Mutations in a minibinder designed against a Eubacterium TIGR04076 family protein

The target was a TIGR04076 family protein from Eubacterium, with the sequence: MGALTHTIQPDILTTSTKNVVNQLRACDTEEEEIMSEKVRITVLKKLLLSDVVNQFAGKDAIGICGKFEEGDEYITDGRTVPEGFCTWAWADIFKDIIFVRNNMECIGTLDKQSQIASCTDGFRPVVFRIEPID

The starting binder had the sequence: NIYRERIEKLKEKAKRGEPDSEEILKQLKNLLEELFKDEEYKEVESEKKAIVRNVISFFLKLFEGKPISKKELLKLINMFKDVIDVFIDEVLNQ

In silico complex, binder last:
């Protein structure tokens, strides 16, 4: 079926330890397994959309993003913009941070607990990986 | 804060399975609109309200008109709470 077809939920509690089963019996009301305290944001890729830039960008506004370097990492609980993080990009990926932090099944990623997201810069987008931290 | 309390009450109702998920989603949406009209938050920039509204709308739309498990509903309520907490904290830190 449509919106949830990519959310086949593997049973993450099938990790085979009897200790987990015993704790689950005592913890019917514990919901905190569905939330990570923090996420890691990694700058994966900086792009330059050369055909769009050549056609529509002003000469002085051109160049790959200078606010990030590929490989940069940021640790956050999603409540405040990390020091040095572009506030534009933060606004764009905020929903993804909340999504990952709450262990929602991410769309289209091999790791369903991690998300790939980008800022909305139409000329030089930056791509991030957002993953939970236990 | 009365909005945080209302969210917690909805979460407790969802844990008990009392209201159907569409009613919970409707009440979360109403809560957001009430928050934006509240005098304490009336002066928040319209751009910030729009970002919050868009994020919440995205979360709510994932589940509109479809059966939702109790586990999924609780995650949605927690995501709503996370966003509202950020909004409230930003206003208090102005």
């Amino acid at each position: 079926m449509g919106a949830l077809t990519h959310t086949i939920q593997p049973d993450i509690l099938t990790t085979s330890t009897k200790n987990v089963v015993n704790q689950l019996r005592a913890c019917d009301t514990e919901e905190e397994e569905i939330m990570s305290e923090k996420v890691r944001i990694t700058v994966l890729k900086k792009l330059l959309l050369s055909d769009v830039v050549n056609q529509f960008a002003g000469k002085d506004a051109i160049g790959i993003c200078g606010k990030f370097e590929e490989g940069d990492e940021y640790i956050t609980d999603g409540r405040t913009v990390p020091e040095g993080f572009c506030t534009w990009a933060w606004a764009d990926i905020f929903k993804d941070i909340i999504f990952v932090r709450n262990n929602m099944e991410c769309i289209g990623t091999l790791d369903k607990q991690s998300q790939i997201a980008s800022c909305t810069d139409g000329f030089r987008p930056v791509v991030f990986r957002i993953e939970p931290i236990d | 804060n009365i909005y945080r309390e209302r969210i917690e009450k909805l979460k407790e109702k969802a844990k008990r399975g009392e209201p159907d998920s569409e009613e919970i989603l409707k009440q979360l949406k109403n809560l957001l609109e009430e928050l934006f009209k509240d005098e304490e938050y009336k002066e928040v920039e319209s751009e910030k309200k729009a970002i919050v509204r868009n994020v919440i709308s995205f979360f709510l739309k994932l589940f509109e008109g479809k059966p939702i498990s109790k586990k999924e509903l609780l995650k949605l309520i927690n995501m709503f709470k996370d966003v509202i907490d950020v909004f409230i904290d930003e206003v208090l830190n102005q």

Every structure and outcome here reflects a computed view of the interface, not a laboratory measurement.

The first candidate, L62N/K75D/M79F, was predicted to bind worse than the starting sequence, which remained the working design. Binder Leu62, Lys75 and Met79 had together covered a largely hydrophobic target patch including Ile98, Phe99 and Met104, and Lys75 had hydrogen-bonded to the backbone of target Asn103. The candidate could not be placed reliably. Shorter polar side chains and a rigid ring may have fitted this patch poorly, but their effects could not be separated.

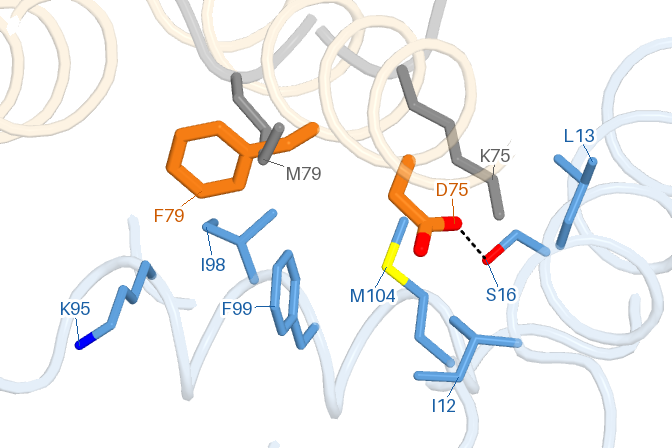
M79F and K75D near target Ile98, Phe99 and Met104, with old side chains in gray, new ones in orange and target residues in blue. Only one of the repeated predictions is pictured each time, with dashes for its possible hydrogen bonds; the discussion ignores those that don't recur across predictions.

The next mutation, A14V, was judged neutral for predicted binding and was not kept. Neither alanine nor valine at this site in binder helix 1 made steady contact with the target, although the pose shifted.

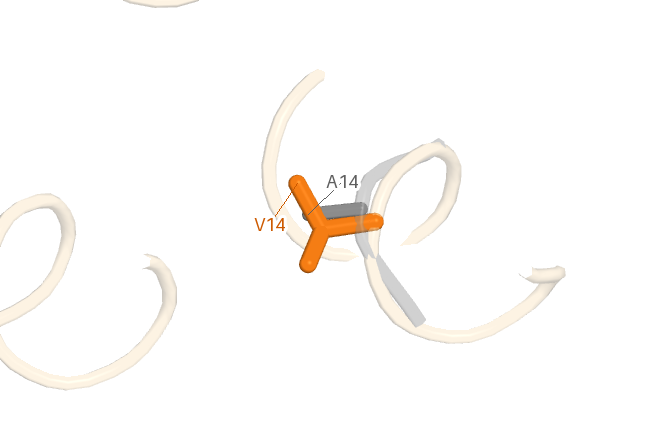
A14V, with no target residue near enough to be drawn.

With N1S/E47M/I51M, predicted binding held steady, and the working design was retained. None of the original residues had consistently touched the target. The binder moved, and its new Met51 in helix 3 only grazed target Ala91, apparently too lightly to matter.

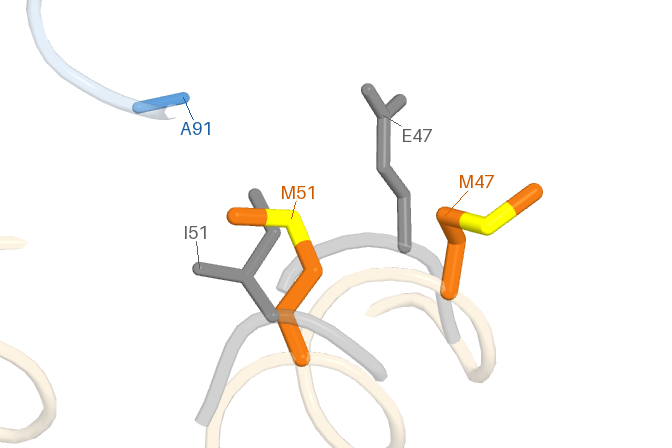
I51M and E47M, shown with target Ala91.

Under I7V/F36M/V55A, interaction with the target was predicted to be favoured, and this candidate became the working design. In binder helix 3, Val55 had rested against target Lys95, whereas Ala55, in a shifted pose, reached both Lys95 and Phe94. Binder Ile51 also gained packing against target Ala91 and Phe94. The smaller side chain may have let the helix settle closer, although the mutations at positions 7 and 36, which made no steady contact, could have contributed indirectly.

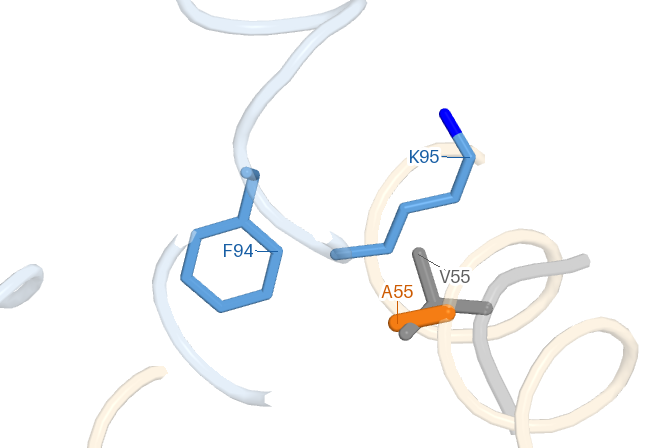
V55A beside target Phe94 and Lys95.

Compared with this working design, D82P/V83L/L92I was predicted to be far worse and was discarded. In binder helix 4, Asp82 had packed against target Ile98, formed a salt bridge with Arg101 and hydrogen-bonded to Asn102. Binder Val83 had lain against target Phe94, while position 92 had no steady contact. No reliable pose emerged. Proline removes the carboxylate and tends to break helices, making it a plausible but unproven cause.

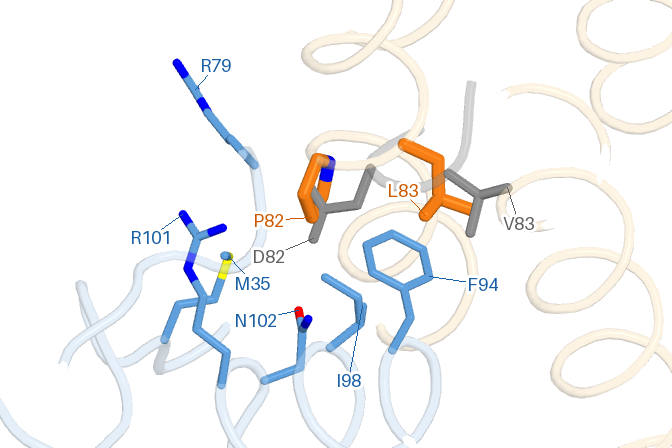
D82P and V83L with target Phe94, Ile98, Arg101 and Asn102.

For V91L, the computed verdict was neutral, and the mutation was dropped. Binder Val91, near the end of helix 4, had touched target Arg79, but Leu91 had no lasting contact in the altered pose. That packing therefore seemed to contribute little.

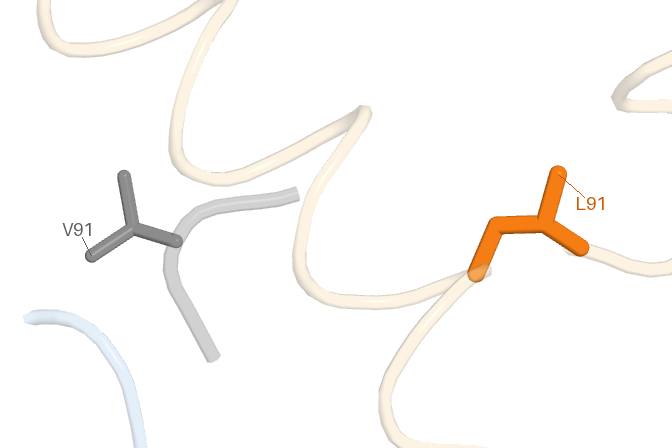
V91L, with the old binder overlaid on the new pose and no target residue close enough to show.

With F63Y/N78D/V83I, predicted binding deteriorated, and the working design stood. Binder Phe63, Asn78 and Val83 had packed against target Met104, Met35 and Phe94, respectively. After the pose shifted, Tyr63 only brushed target Met104, Asp78 scarcely reached target Asn102, and Ile83 had no steady partner. The looser packing probably outweighed any relief from binder Arg4 moving away from the like-charged target Arg79.

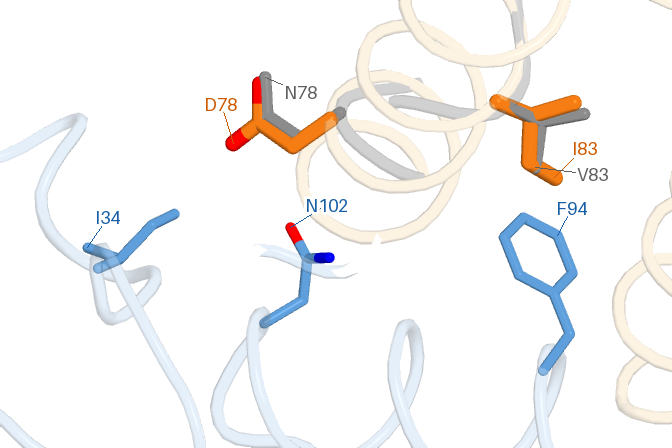
N78D and V83I with target Ile34, Phe94 and Asn102, the old binder overlaid on the new pose.

Under F63L/V83F, the modelled interaction was strongly disfavoured, and the candidate was set aside. The binder side chains that had met target Met104 and Phe94 were both replaced, and no dependable pose remained. A phenyl ring may have been too large for the space Val83 occupied, although losing the ring at position 63 could also have mattered.

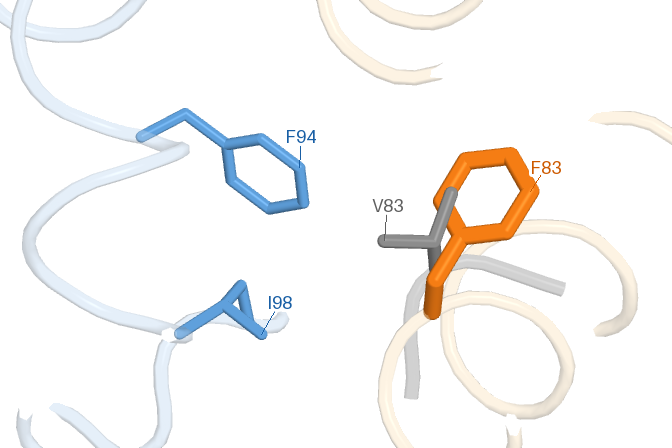
V83F with target Phe94 and Ile98, the candidate overlaid on the earlier pose.

Relative to the working design, I51V/F59Y/F63M was predicted to be equivalent and was not adopted. Binder Val51 still met target Ala91 and Phe94. Binder Tyr59 preserved the packing of Phe59 against target Lys95, Ile98 and Phe99, and added a hydrogen bond to the Lys95 backbone. However, binder Met63 only skimmed target Met104, and binder Asn78 lost contact with target Met35. Small gains and losses may have cancelled.

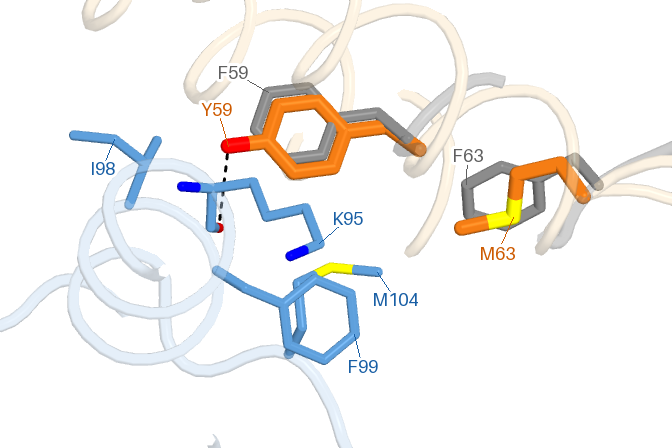
F59Y and F63M with target Lys95, Ile98, Phe99 and Met104.

The pair F58N/F59Y was judged strongly destabilizing for predicted binding and was rejected. Binder Phe58 and Phe59 had both lain against target Lys95 and Phe99, and the candidate could not be positioned with confidence. Because Tyr59 had been tolerated in the preceding candidate, suspicion fell on Asn58. A small amide is a poor substitute for a ring that covers an aromatic neighbour and the hydrocarbon part of a lysine.

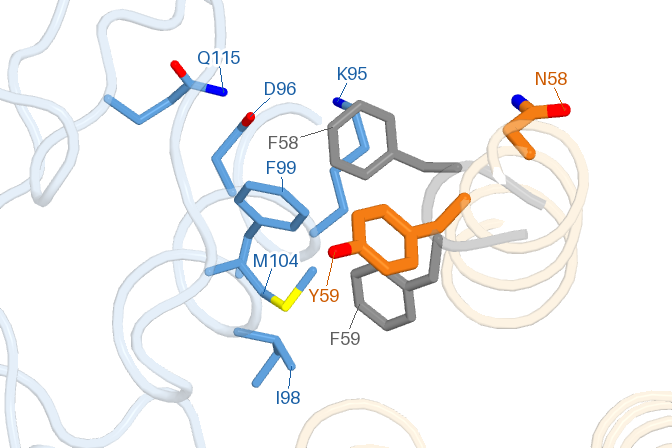
F58N and F59Y with target Lys95, Asp96, Ile98 and Phe99, the candidate overlaid on the earlier pose.

With L62M, expected binding was essentially unchanged, so leucine stayed. Binder Met62 kept the contact with target Phe99 and extended to Ile107, while binder Asn78 parted from target Met35. The longer reach brought no evident net benefit.

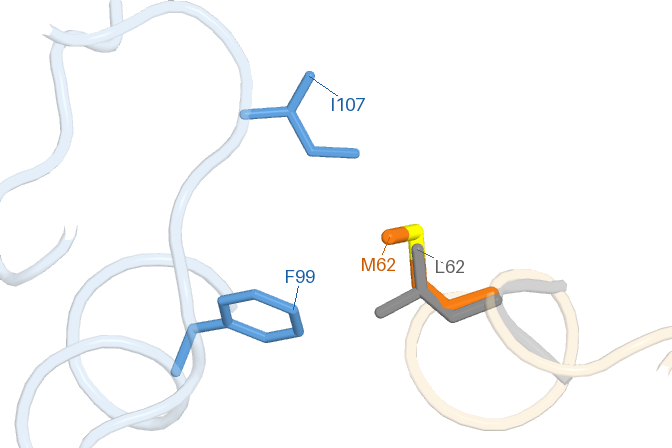
L62M beside target Phe99 and Ile107.

Under N54D/K71E/M79D, association was predicted to be heavily disfavoured, and the mutations were not retained. Binder Asn54 had only grazed target Lys95 and binder Lys71 had no steady contact, but Met79 had nestled among target Ile98, Phe99, Asn102 and Met104. No trustworthy pose was obtained. Burying a carboxylate in that mostly nonpolar site was the likeliest cost, though it was not tested alone.

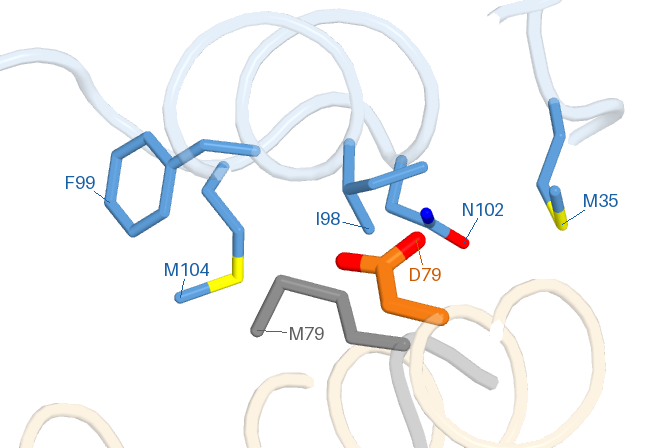
M79D with target Ile98, Phe99, Asn102 and Met104, the candidate overlaid on the earlier pose.

Against the working design, K15L/L62T/D82G was computed to be far worse and was discarded. Binder Lys15 had formed a salt bridge with target Glu32, binder Leu62 had contacted target Phe99, and binder Asp82 had engaged target Ile98, Arg101 and Asn102. The candidate had no reliable placement. Removing the charged partners and putting a flexible glycine into helix 4 could explain this, but no single mutation could be blamed.

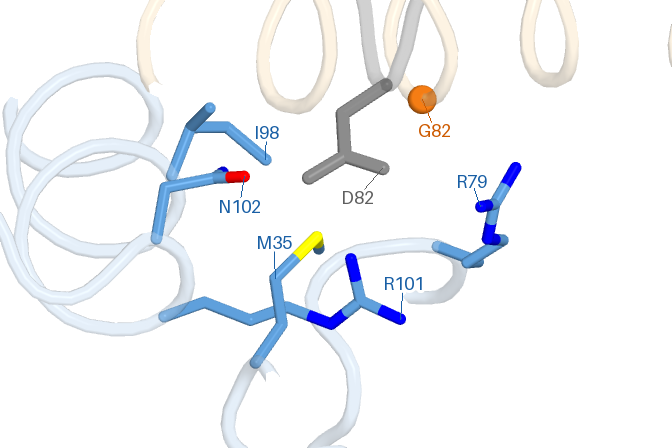
D82G with target Ile98, Arg101 and Asn102, the candidate overlaid on the earlier pose.

The verdict on V91D was neutral for modelled binding, and it was not carried forward. Although an aspartate could in principle pair with target Arg79, binder Asp91 made no steady contact. The valine's packing against that arginine disappeared, as did the contact between binder Asn78 and target Met35, again suggesting that both were dispensable.

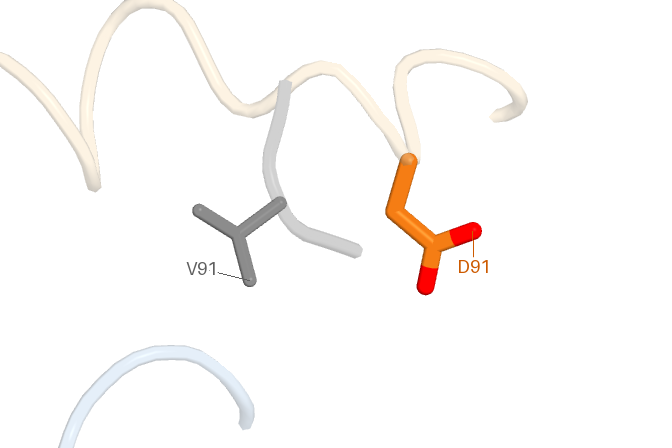
V91D, with the old binder overlaid on the new pose and no target residue within drawing range.

With F63H/D82K/V83L, predicted binding deteriorated sharply, and the working design was kept. The candidate yielded no credible pose. Binder Lys82 put a positive charge where aspartate had paired with target Arg101, so repulsion was a reasonable explanation. The accompanying mutations may also have disturbed packing against target Met104 and Phe94.

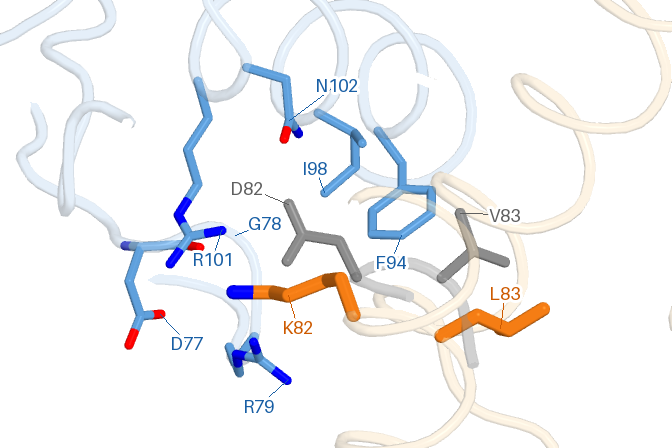
D82K and V83L with target Arg79, Phe94, Arg101 and Asn102, the candidate overlaid on the earlier pose.

Under I51M/S57D, the computed interaction was favoured, and the candidate became the working design. The pose shifted and binder Asn78 left target Met35. Binder Met51 packed against target Ala91 and Phe94 as isoleucine had, while position 57 made no steady contact before or after, so the contacts did not explain the gain. I51M had earlier appeared in a neutral candidate that still carried Val55. Flexible methionine may have fitted better alongside Ala55, or Asp57 may have helped indirectly.

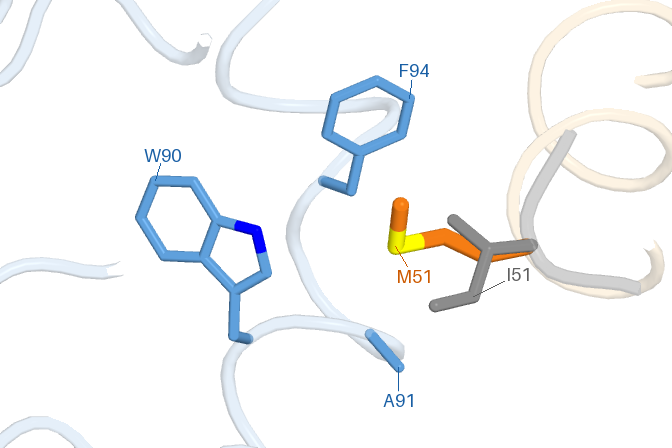
I51M with target Trp90, Ala91 and Phe94.

Compared with the updated working design, A55W was predicted to be far worse and was rejected. Binder Ala55 had sat against target Phe94 and Lys95, and with tryptophan the complex could not be modelled confidently. The bulky indole probably held helix 3 away from the target, consistent with the earlier gain when this position became smaller.

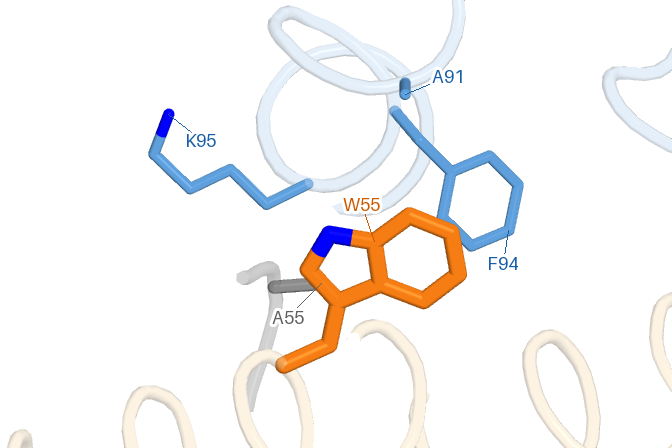
A55W with target Ala91, Phe94 and Lys95.

The single mutation L62T was judged stabilizing for predicted binding and joined the working design. Binder Thr62 contacted target Phe99 just as leucine had, but the pose shifted. The shorter side chain may have allowed better seating, although the contacts gave no clear reason. The result also suggested that K15L/L62T/D82G had suffered from its other mutations, with the caveat that the background differed.

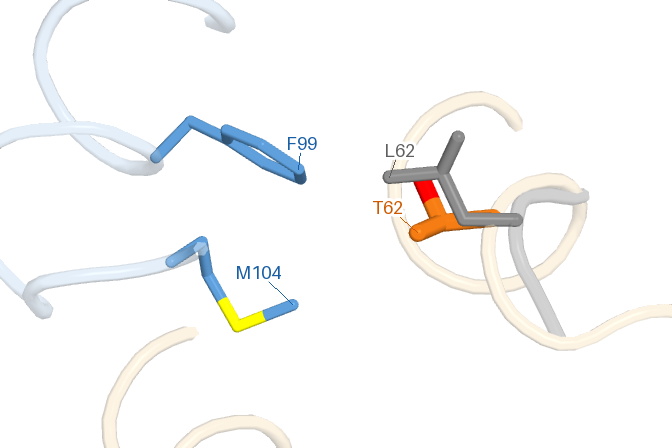
L62T with target Phe99 and Met104, the old binder overlaid on the new pose.

With I24V, predicted binding stayed about level, and the mutation was left out. Neither side chain at this position in binder helix 2 made steady contact with the target.

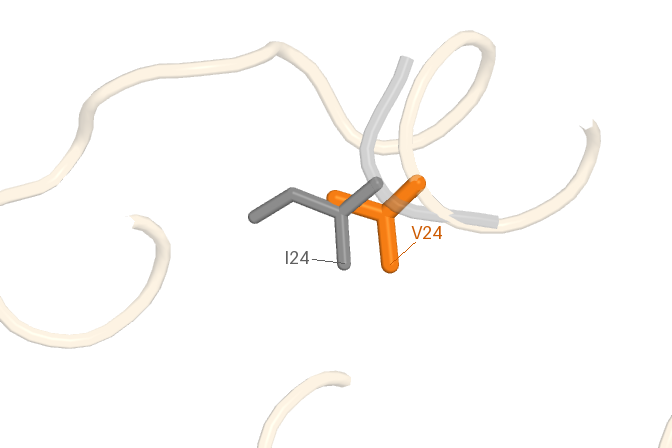
I24V, with no target residue near enough to appear.

The best design overall carried I7V/F36M/I51M/V55A/S57D/L62T, had a confidently modelled interface and was predicted to bind far better than the starting binder. Its sequence was: NIYRERVEKLKEKAKRGEPDSEEILKQLKNLLEELMKDEEYKEVESEKKAMVRNAIDFFLKTFEGKPISKKELLKLINMFKDVIDVFIDEVLNQ

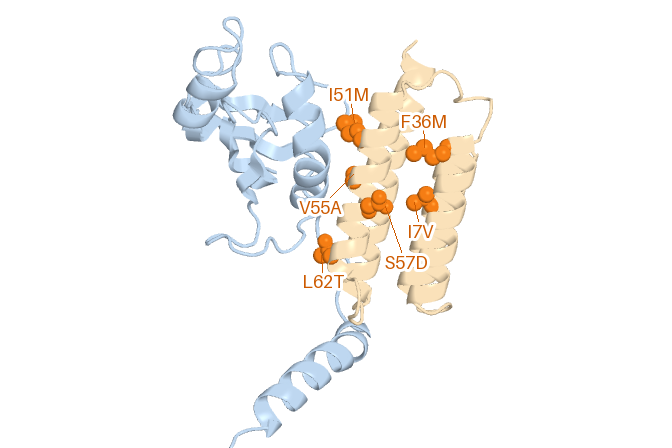
The final complex, with the target in pale blue, the binder in pale orange and side chains that differ from the start as orange spheres.

Taken together, the predictions favoured a binder whose helices 3 and 4 closely covered target Ala91, Phe94, Lys95, Ile98, Phe99 and Met104. On binder helix 3, they favoured a nonpolar residue such as methionine at 51, a small alanine at 55, aromatic rings at 58 and 59, and threonine over leucine or methionine at 62. Phenylalanine at 63 packed more fully than tyrosine or methionine. On helix 4, the favoured design kept a flexible, hydrophobic Met79 and a compact Val83. Around this core, binder Asp82 engaged target Arg101 and Asn102, and binder Lys75 reached the backbone of target Asn103. Binder Asp85 and Asp89 paired with target Arg79, and binder Lys11 and Lys15 with target Glu32, although none of these polar contacts was tested in isolation.

The clearest feature to avoid, according to the predictions, was bulk at binder position 55. Candidates also fared worse when they lost the ring at 58, placed a charge or a ring at 79, replaced the aspartate at 82 or enlarged the valine at 83, though each of those mutations came with others.